# Side-chain edits in a minibinder against a B12-binding domain-containing protein

A helical surface that mixes hydrophobic and charged side chains poses a double problem: a binder must cover the nonpolar patches without stranding the polar groups between them. The target here, a B12-binding domain-containing protein from Nitrospirota, presents such a surface to a 63-residue minibinder with two helices. All structures and outcomes below are computed, and none is measured.

Target sequence: MAIEHYVTKHIQQKIFSAMNQLPVAEFGAKVVVACPPGEEHDIAALTVAYRCRVRGCRVYYLGANVPVASLANLCGKVEPDLTILSFPLALSDDKATELVQALANEVSPASNLAVGGHGAIAMRDLFVKYNITVLEDFAELDHKLDRLMRQSSSRA

Starting binder: MSRRKEIIEEIELLLNRLMRIFEEILDRAKSVSSEEEVEELLEEFDEEADKILDAIFRFMKRR

In silico complex, binder last:
């Protein structure tokens, strides 16, 4: 809806601007953050990216509605330590199956893949079937980022 | 490292609060019907968000 879209864009711009004011991470784990195809509401994903930046991750924020092929291509070039997809809403059963199969086939080989958001929780059984990690809340995200940053420091 | 971890935890609490605020603002936007109501809603968001974002920025600079 137009009013909700306008408010969403305002919030998005403010958070993105604030994230870009944080010091640039010169060293740290590489994290890709995106919303899946068909998902235009990326405020939660942007908040995830912000959390990664605060912890010192090198963040590649792709935003909303990212095709699986584009994501897979980026993962092949960047070789991220983690890719996080935000699902604020669940997909229909047939679209969810098609998407999760594509992620498992094209993205999981190139990157550790985790998913989060209310939609990911609603589709949990499908993600688990394809061995894709579901982050239940921000505490799980934070623990995963902590582990990731420790592993990155060890390689340095 | 304990001090750095404590600072990060404070920032994460601030980020959690920011998330709740924008979720509340988005929910209220569903029932807003006038331009004046939209402007008041966004001003409320900006005031609260700016306080939180400024605090996060200051914590990030305290190293």
């Amino acid at each position: 809806m137009a009013i909700e879209h306008y408010v969403t864009k305002h919030i998005q711009q403010k958070i993105f601007s604030a994230m870009n004011q944080l010091p640039v991470a010169e060293f740290g784990a590489k994290v890709v953050v995106a919303c899946p195809p068909g998902e235009e509401h990326d405020i939660a994903a942007l908040t995830v990216a912000y959390r990664c930046r605060v912890r010192g991750c090198r963040v590649y924020y792709l935003g909303a509605n990212v095709p699986v092929a584009s994501l897979a291509n980026l993962c092949g070039k960047v070789e991220p330590d983690l890719t996080i997809l935000s699902f604020p809403l669940a997909l229909s059963d047939d679209k969810a199956t098609e998407l999760v199969q594509a992620l498992a086939n094209e993205v999981s080989p190139a990157s550790n893949l985790a998913v989060g958001g209310h939609g990911a929780i609603a589709m949990r059984d499908l993600f688990v079937k394809y061995n894709i990690t579901v982050l239940e809340d921000f505490a799980e995200l934070d623990h995963k980022l902590d582990r990731l940053m420790r592993q990155s420091s060890s390689r340095a | 490292m304990s001090r750095r971890k404590e600072i990060i935890e404070e920032i994460e609490l601030l980020l959690n609060r920011l998330m709740r605020i924008f979720e509340e603002i988005l929910d209220r936007a569903k029932s807003v019907s006038s331009e004046e109501e939209v402007e008041e809603l966004l001003e409320e968001f900006d005031e609260e968000a700016d306080k939180i974002l400024d605090a996060i920025f200051r914590f990030m600079k305290r190293r």

The binder's first helix runs from target Arg55 and Arg51 across Thr47, Ile15 and Ile11 to Glu4. Its second returns past target Tyr6, His10, Lys14 and Tyr50. Edits always refer to the binder, and each variant is made from and compared with the baseline, the best design up to that point.

## 1. N16E, D50G

Scored against the baseline, the N16E/D50G variant is predicted to bind worse. Binder Asn16, in the first helix, hydrogen-bonds to target Arg51, while Asp50, in the second, forms a salt bridge with target Lys14. Neither replacement keeps a stable contact, and binder Asp46 also loses its bridge to Lys14. These losses probably contribute, as may glycine's low helix propensity. The edits are dropped.

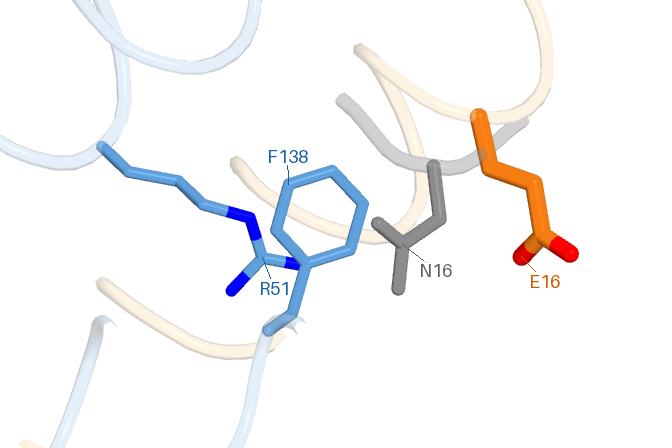
N16E near target Arg51 and Phe138, with the old side chain gray, the new one orange and target residues blue. These views use one predicted model apiece and draw its polar contacts as dashes; some don't hold up in repeat predictions, and the text doesn't count them.

## 2. E12Q, L18I, A29D, K30N

For E12Q, L18I, A29D and K30N together, the model expects binding to fall sharply. No reliable pose emerges. In the baseline, these first-helix positions meet target Arg55 and Asp142, Ile15, Val7 and Glu4, respectively. Aspartate at 29 would set a charge against the nonpolar Val7, a plausible but unisolated cause. The baseline stands.

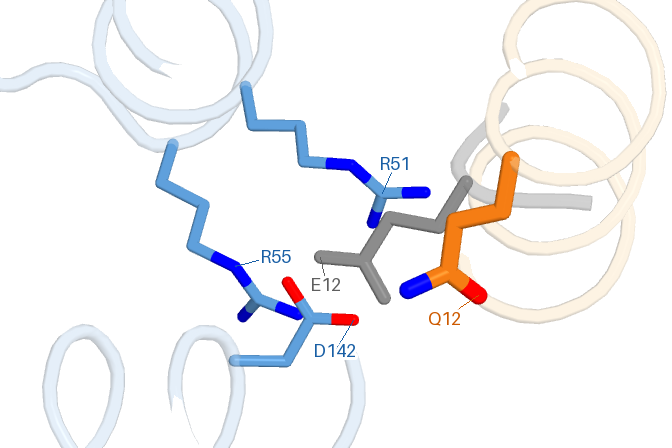
E12Q, with the variant laid onto the earlier design's pose, beside target Arg51, Arg55 and Asp142.

## 3. R4E, I11W, L15I, D50W

Introducing R4E, I11W, L15I and D50W greatly lowers predicted affinity, leaving the binder's placement uncertain. In the baseline, binder Arg4 grazes target Arg55, Ile11 rests on target Val54, and Leu15 lies against target Tyr50 and Arg51. The bulky tryptophans may not fit, and D50W removes an acidic partner of target Lys14. None of the edits is kept.

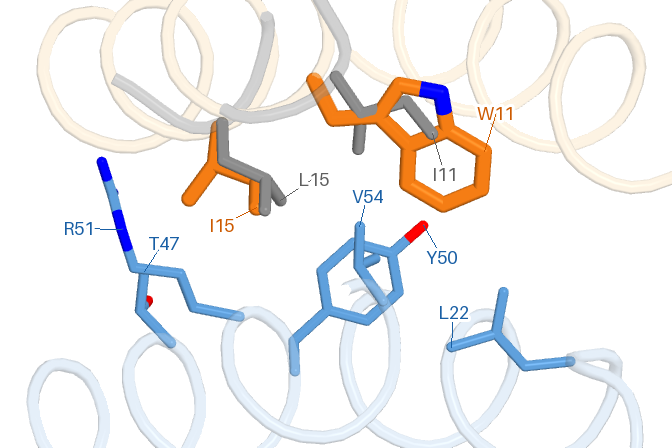
L15I and I11W with target Leu22, Thr47, Tyr50, Arg51 and Val54.

## 4. I52L

The I52L variant is judged far worse than the baseline in predicted binding. Binder Ile52, in the second helix, has no persistent contact with the target, yet its isomer leaves the model unable to place the binder reliably. Contacts do not explain this result, although altered packing between the binder's helices is one possibility. Isoleucine stays.

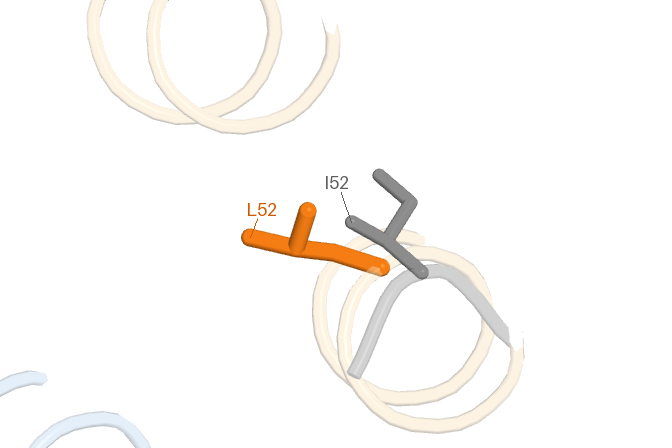
I52L, with no target residue close enough to be drawn.

## 5. E12S

For E12S, the model expects binding to rise substantially. Binder Glu12 forms a salt bridge with target Arg55 but also presses against the like-charged target Asp142. Ser12 hydrogen-bonds to both and adds a backbone hydrogen bond to target Arg51. A small, neutral hydroxyl can donate and accept hydrogen bonds, so it appears to suit this mixed-charge site while relieving the repulsion. E12S enters the baseline.

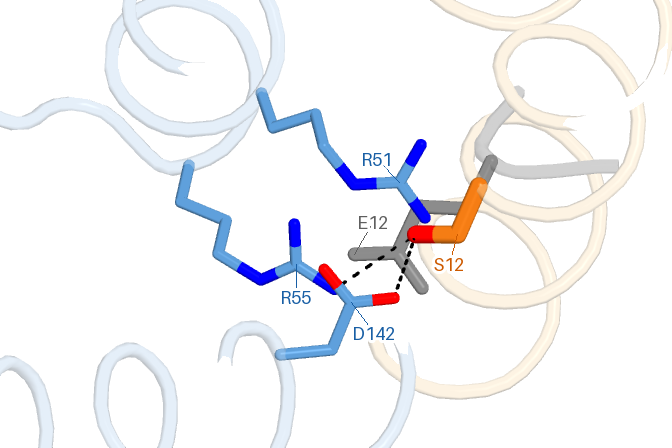
E12S among target Arg51, Arg55 and Asp142.

## 6. L53Y

Introducing L53Y lowers predicted affinity. Tyrosine at this second-helix position touches the same target residues as leucine: Lys14, Ala18 and Tyr50. However, binder Phe45 and Asp46 lose their hold on Lys14, including the salt bridge, while binder Leu18 gains contact with Tyr50. In this background, the larger ring may disturb the lysine's position. The edit is not adopted here.

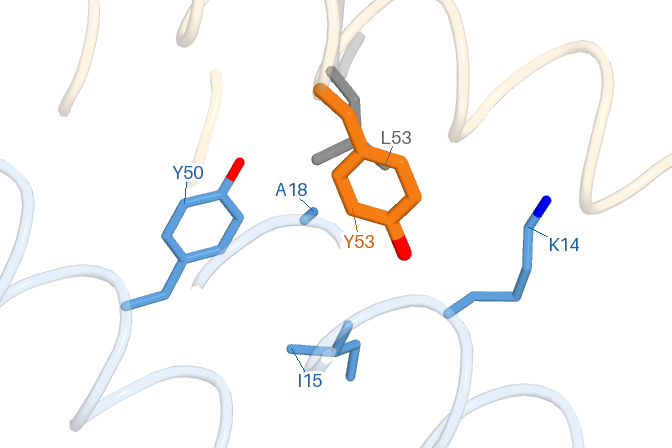
L53Y with target Lys14, Ile15, Ala18 and Tyr50.

## 7. L15Q, K51R, L53Y, F57H

Compared with the baseline, the variant carrying L15Q, K51R, L53Y and F57H is predicted to bind better. Binder His57 gives up the phenylalanine's contact with target Leu22, stays against Ala18 and Gln21, and adds hydrogen bonds to target Gln21 and Tyr50. Binder Gln15 keeps the leucine's contacts with target Tyr50 and Arg51, and binder position 51 remains off the interface.

Tyr53 again meets target Lys14, Ala18 and Tyr50, but this time the salt bridge from binder Asp46 survives. Since L53Y alone is unfavorable, its companions apparently offset or alter its effect. The new hydrogen bonds may help, though no edit can be credited individually. All four are carried forward.

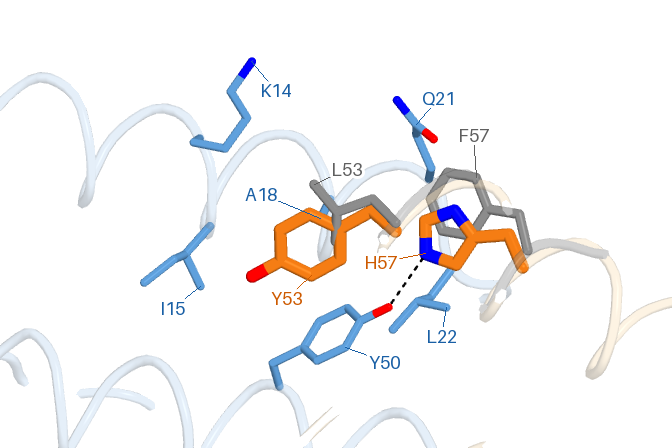
L53Y and F57H with target Lys14, Ile15, Ala18, Gln21, Leu22 and Tyr50.

## 8. K30R, D46L

For K30R with D46L, the model expects a large fall in binding. Binder Arg30 gains a salt bridge to target Glu4. Binder Leu46 touches target His10 and Lys14 but cannot reproduce the aspartate's hydrogen bond to the former or salt bridge to the latter. Binder Phe22, Val38 and Phe45 also shed contacts. Leaving those polar target groups against a hydrocarbon may outweigh the new ion pair. Both edits are discarded.

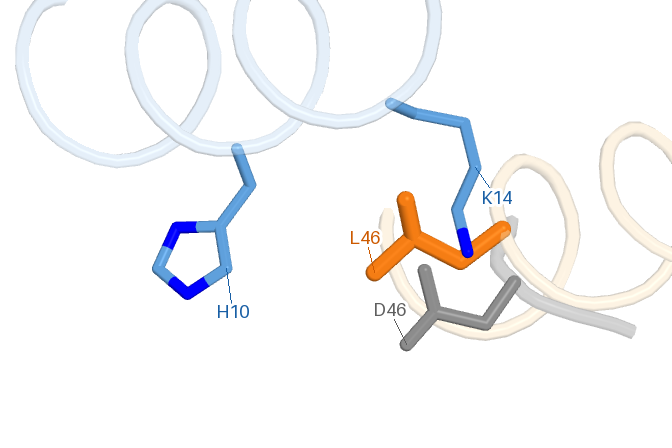
D46L beside target His10 and Lys14.

## 9. F22Y, A29G, K30R, S31K

Introducing F22Y, A29G, K30R and S31K sharply reduces predicted affinity, and no dependable pose remains. Binder Phe22 sits among target Ile11, Ile15, Ile43 and Thr47, where an added hydroxyl could be costly to bury. A29G removes the methyl group facing target Val7 and may loosen the helix. Position 30 faces target Glu4, and Ser31 has no regular partner. The baseline is unchanged.

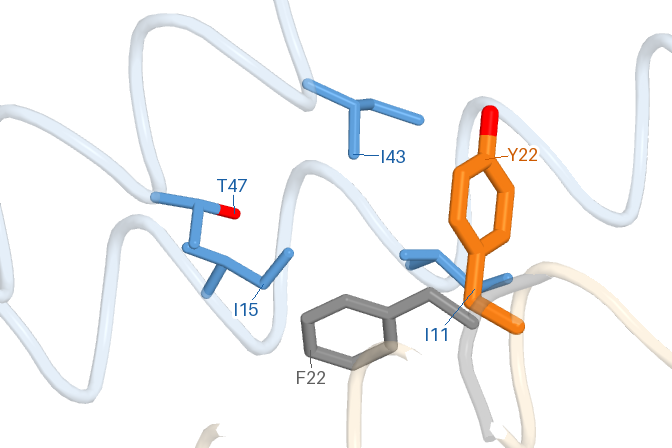
F22Y among target Ile11, Ile15, Ile43 and Thr47.

## 10. F45Y

Set against the baseline, F45Y is judged worse in predicted binding. Both rings lie against target His10, Ile11 and Lys14, and binder Asp46 and Ile56 even gain contacts, so the contacts offer no clear explanation. The hydroxyl makes no hydrogen bond to the target and may pay an uncompensated cost for leaving water. Phe45 is retained.

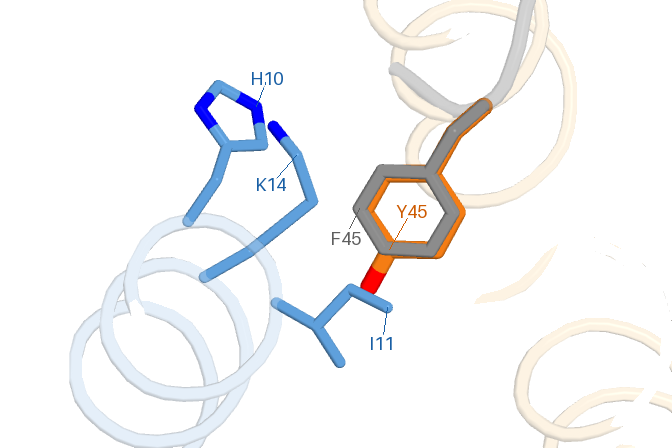
F45Y against target His10, Ile11 and Lys14.

## 11. S12N, F22R, L41W, F45L

For S12N, F22R, L41W and F45L combined, the model expects binding to drop steeply. It finds no convincing pose. F22R would bring a charge into the target's isoleucine cluster, and F45L removes the other ring covering target Ile11. S12N enlarges the residue between target Arg55 and Asp142, while L41W adds bulk near target Val7. Any of these could contribute, and none is kept.

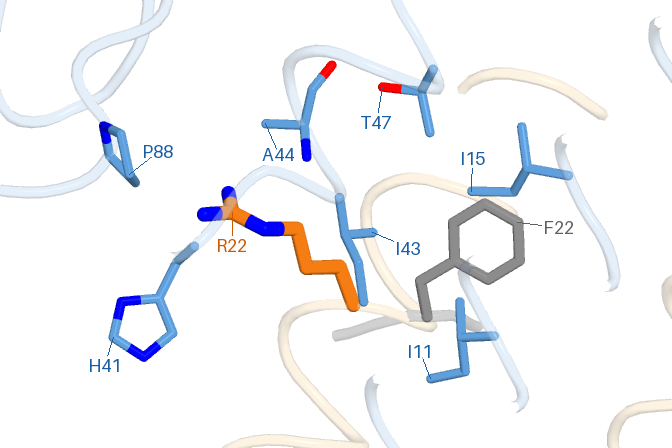
F22R, with the variant laid onto the earlier design's pose, near target Ile11, Ile15, His41, Ile43, Ala44, Thr47 and Pro88.

## 12. Q15F, I25L, K30I, D46E

Introducing Q15F, I25L, K30I and D46E lowers predicted affinity markedly, with no trustworthy pose. Q15F puts a rigid ring where glutamine fits against target Tyr50 and Arg51, and K30I removes the positive charge near target Glu4. The milder edits reshape the side chain touching target Ile11 and lengthen the acid serving target His10 and Lys14. Their effects cannot be separated, and the baseline stands.

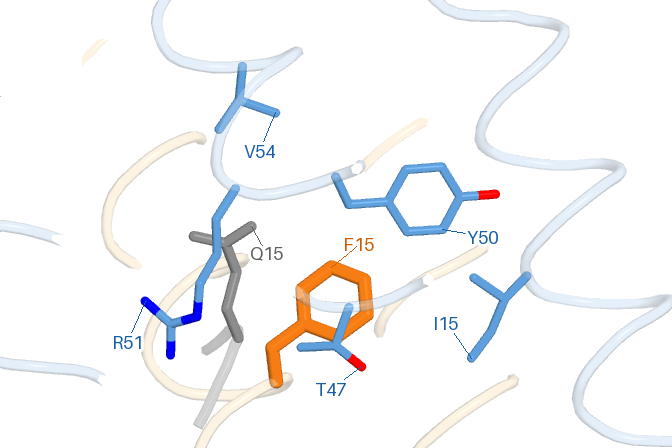
Q15F with target Ile15, Thr47, Tyr50, Arg51 and Val54.

## 13. M19W, R63L

The M19W/R63L variant is predicted to bind better than the baseline. Binder Met19 touches target Ala44, Thr47 and Phe138. Trp19 keeps these partners and reaches Ile43 as well, although binder Phe22 loses contact with Thr47. The broad indole plausibly covers this largely nonpolar patch more fully. Position 63, at the binder's C terminus, stays clear of the target, making M19W the likelier contributor, though it is not tested alone. Both edits join the baseline.

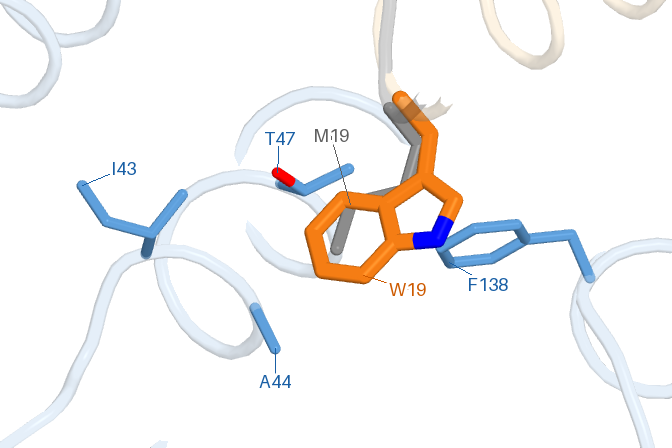
M19W against target Ile43, Ala44, Thr47 and Phe138.

## 14. I8E, Q15W, E23H, M60R

For I8E, Q15W, E23H and M60R, the model expects much weaker binding. Binder Glu8 lands near the like-charged target Asp146. Trp15 extends to target Thr47 and Phe138, but binder Trp19 and Phe22 both lose target Ile43, and Ser12 trades its hydrogen bond to target Arg55 for one to Arg51. Binder Arg60 leaves target Leu22 and hydrogen-bonds to the Val54 backbone, while position 23 loses a faint contact with target His118. Repulsion and crowding are both plausible causes. The edits are rejected.

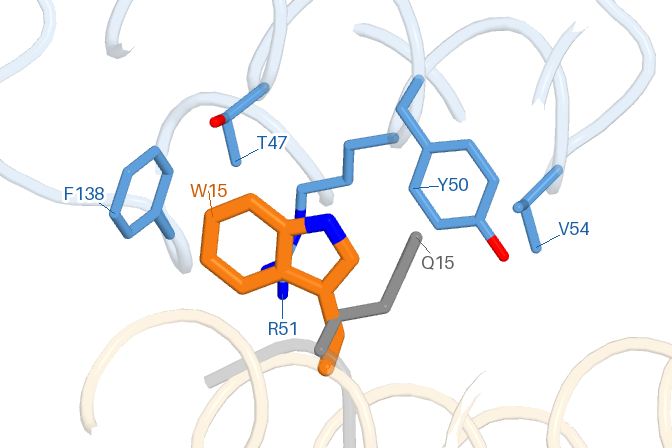
Q15W with target Thr47, Tyr50, Arg51, Val54 and Phe138.

## 15. I25T

Introducing I25T leaves predicted affinity about the same. Threonine, β-branched like isoleucine, preserves the contact with target Ile11. This first-helix position therefore seems to tolerate a smaller, more polar side chain. With no clear gain, Ile25 remains.

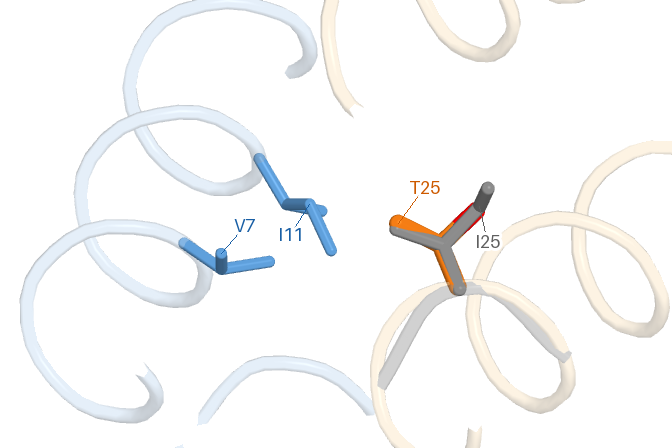
I25T near target Val7 and Ile11.

## 16. Q15M, L26E, A49G, H57Q

Against the baseline, the variant with Q15M, L26E, A49G and H57Q is judged far worse in predicted binding. Binder Leu26 covers target Thr8, Ile11 and Ile43. Glu26 hydrogen-bonds to target Thr8 and His41 but loses Ile43 and holds a charge beside Ile11. Binder Gln57 only brushes target Gln21 and Leu22, without the histidine's hydrogen bonds. Met15 adds target Val54, and Gly49 loses a slight contact with target Lys14. The new bonds may not repay the burial of a carboxylate. Nothing is carried forward.

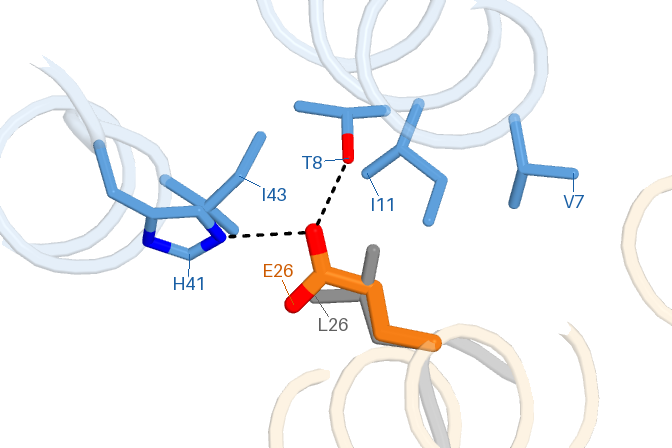
L26E among target Val7, Thr8, Ile11, His41 and Ile43.

## 17. F22Y, D46E, D50E, I56T

For F22Y, D46E, D50E and I56T, the model expects binding to fall substantially. Each new residue nevertheless keeps its partners: Tyr22 the target's isoleucines, Glu46 target His10 and Lys14, Glu50 target Lys14, and Thr56 target Tyr50. The visible loss is at the unedited binder His57, which no longer rests on target Ala18 and Gln21 or hydrogen-bonds to Tyr50. Added hydroxyls and longer acids may fit less well, but the contacts single out no edit. The baseline is retained.

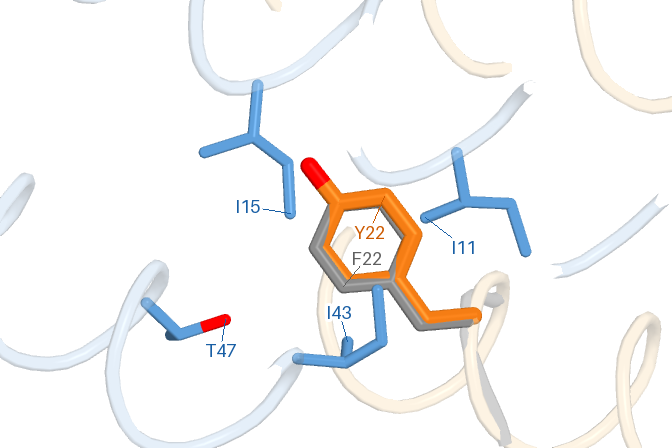
F22Y with target Ile11, Ile15, Ile43 and Thr47.

## 18. H57E, M60V

Introducing H57E and M60V keeps predicted affinity roughly level. Binder Glu57 touches only target Gln21 and makes none of the histidine's hydrogen bonds. Val60 keeps target Val54 and exchanges Leu22 for Pro23, while binder Ile11 regains Val54. Either the His57 bonds matter less than their appearance suggests, or the other changes compensate. Neither edit is adopted.

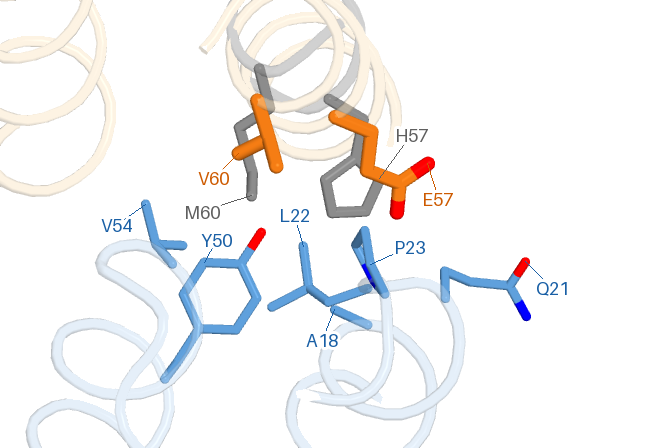
H57E and M60V with target Ala18, Gln21, Leu22, Pro23, Tyr50 and Val54.

## 19. K30Y, F45Y

The K30Y/F45Y variant scores below the baseline in predicted binding. Binder Tyr30 hydrogen-bonds to target Glu4, and Tyr45 keeps the contacts with target His10, Ile11 and Lys14. Elsewhere, binder Trp19 loses target Ile43 and Leu26 loses target Thr8. F45Y is unfavorable alone in an earlier baseline and could account for the decline, leaving the effect of K30Y unresolved. Both are dropped.

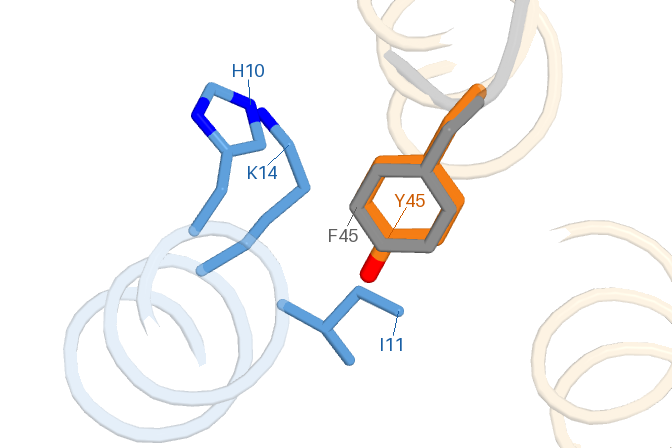
F45Y beside target His10, Ile11 and Lys14.

## The best design and what the predictions favor

The best design is variant 13, which carries E12S, L15Q, M19W, K51R, L53Y, F57H and R63L. It is predicted to bind far better than the starting binder, with a confidently modelled interface.

Final binder: MSRRKEIIEEISLLQNRLWRIFEEILDRAKSVSSEEEVEELLEEFDEEADRIYDAIHRFMKRL

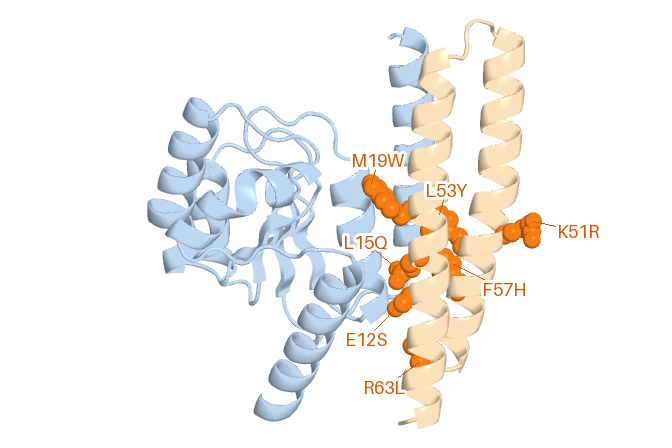
The whole final complex, with the target pale blue, the binder pale orange and side chains that differ from the start as orange spheres.

The predictions favor a nonpolar center. Binder Trp19, Phe22, Leu26 and Phe45 cover the surface around target Ile11, Ile15, Ile43 and Phe138, while Ala29, Val38 and Leu42 extend it toward target Ile3, Tyr6 and Val7. Variants with a hydroxyl on ring 22 or 45, or a charge at 22, 26 or 29, all fare worse, although only F45Y is tested alone.

Around this center, the predictions favor compact polar partners. The clearest case is serine at 12, between target Arg55 and Asp142. Binder Asn16 serves target Arg51, and Asp46 and Asp50 pair with target Lys14. Binder Gln15, Tyr53 and His57 gather around target Tyr50 and are supported only as part of a combined change. Positions 25, 57 and 60 show some latitude.

The predictions argue against acids near target Asp142 or Asp146, large aromatics at 15 and loss of the aspartates facing target Lys14, mostly on evidence from combined edits. They also favor keeping binder Ile52, even though it lies off the interface. Added contacts do not by themselves improve predicted binding, particularly when they come at the expense of nonpolar coverage or an existing polar partnership.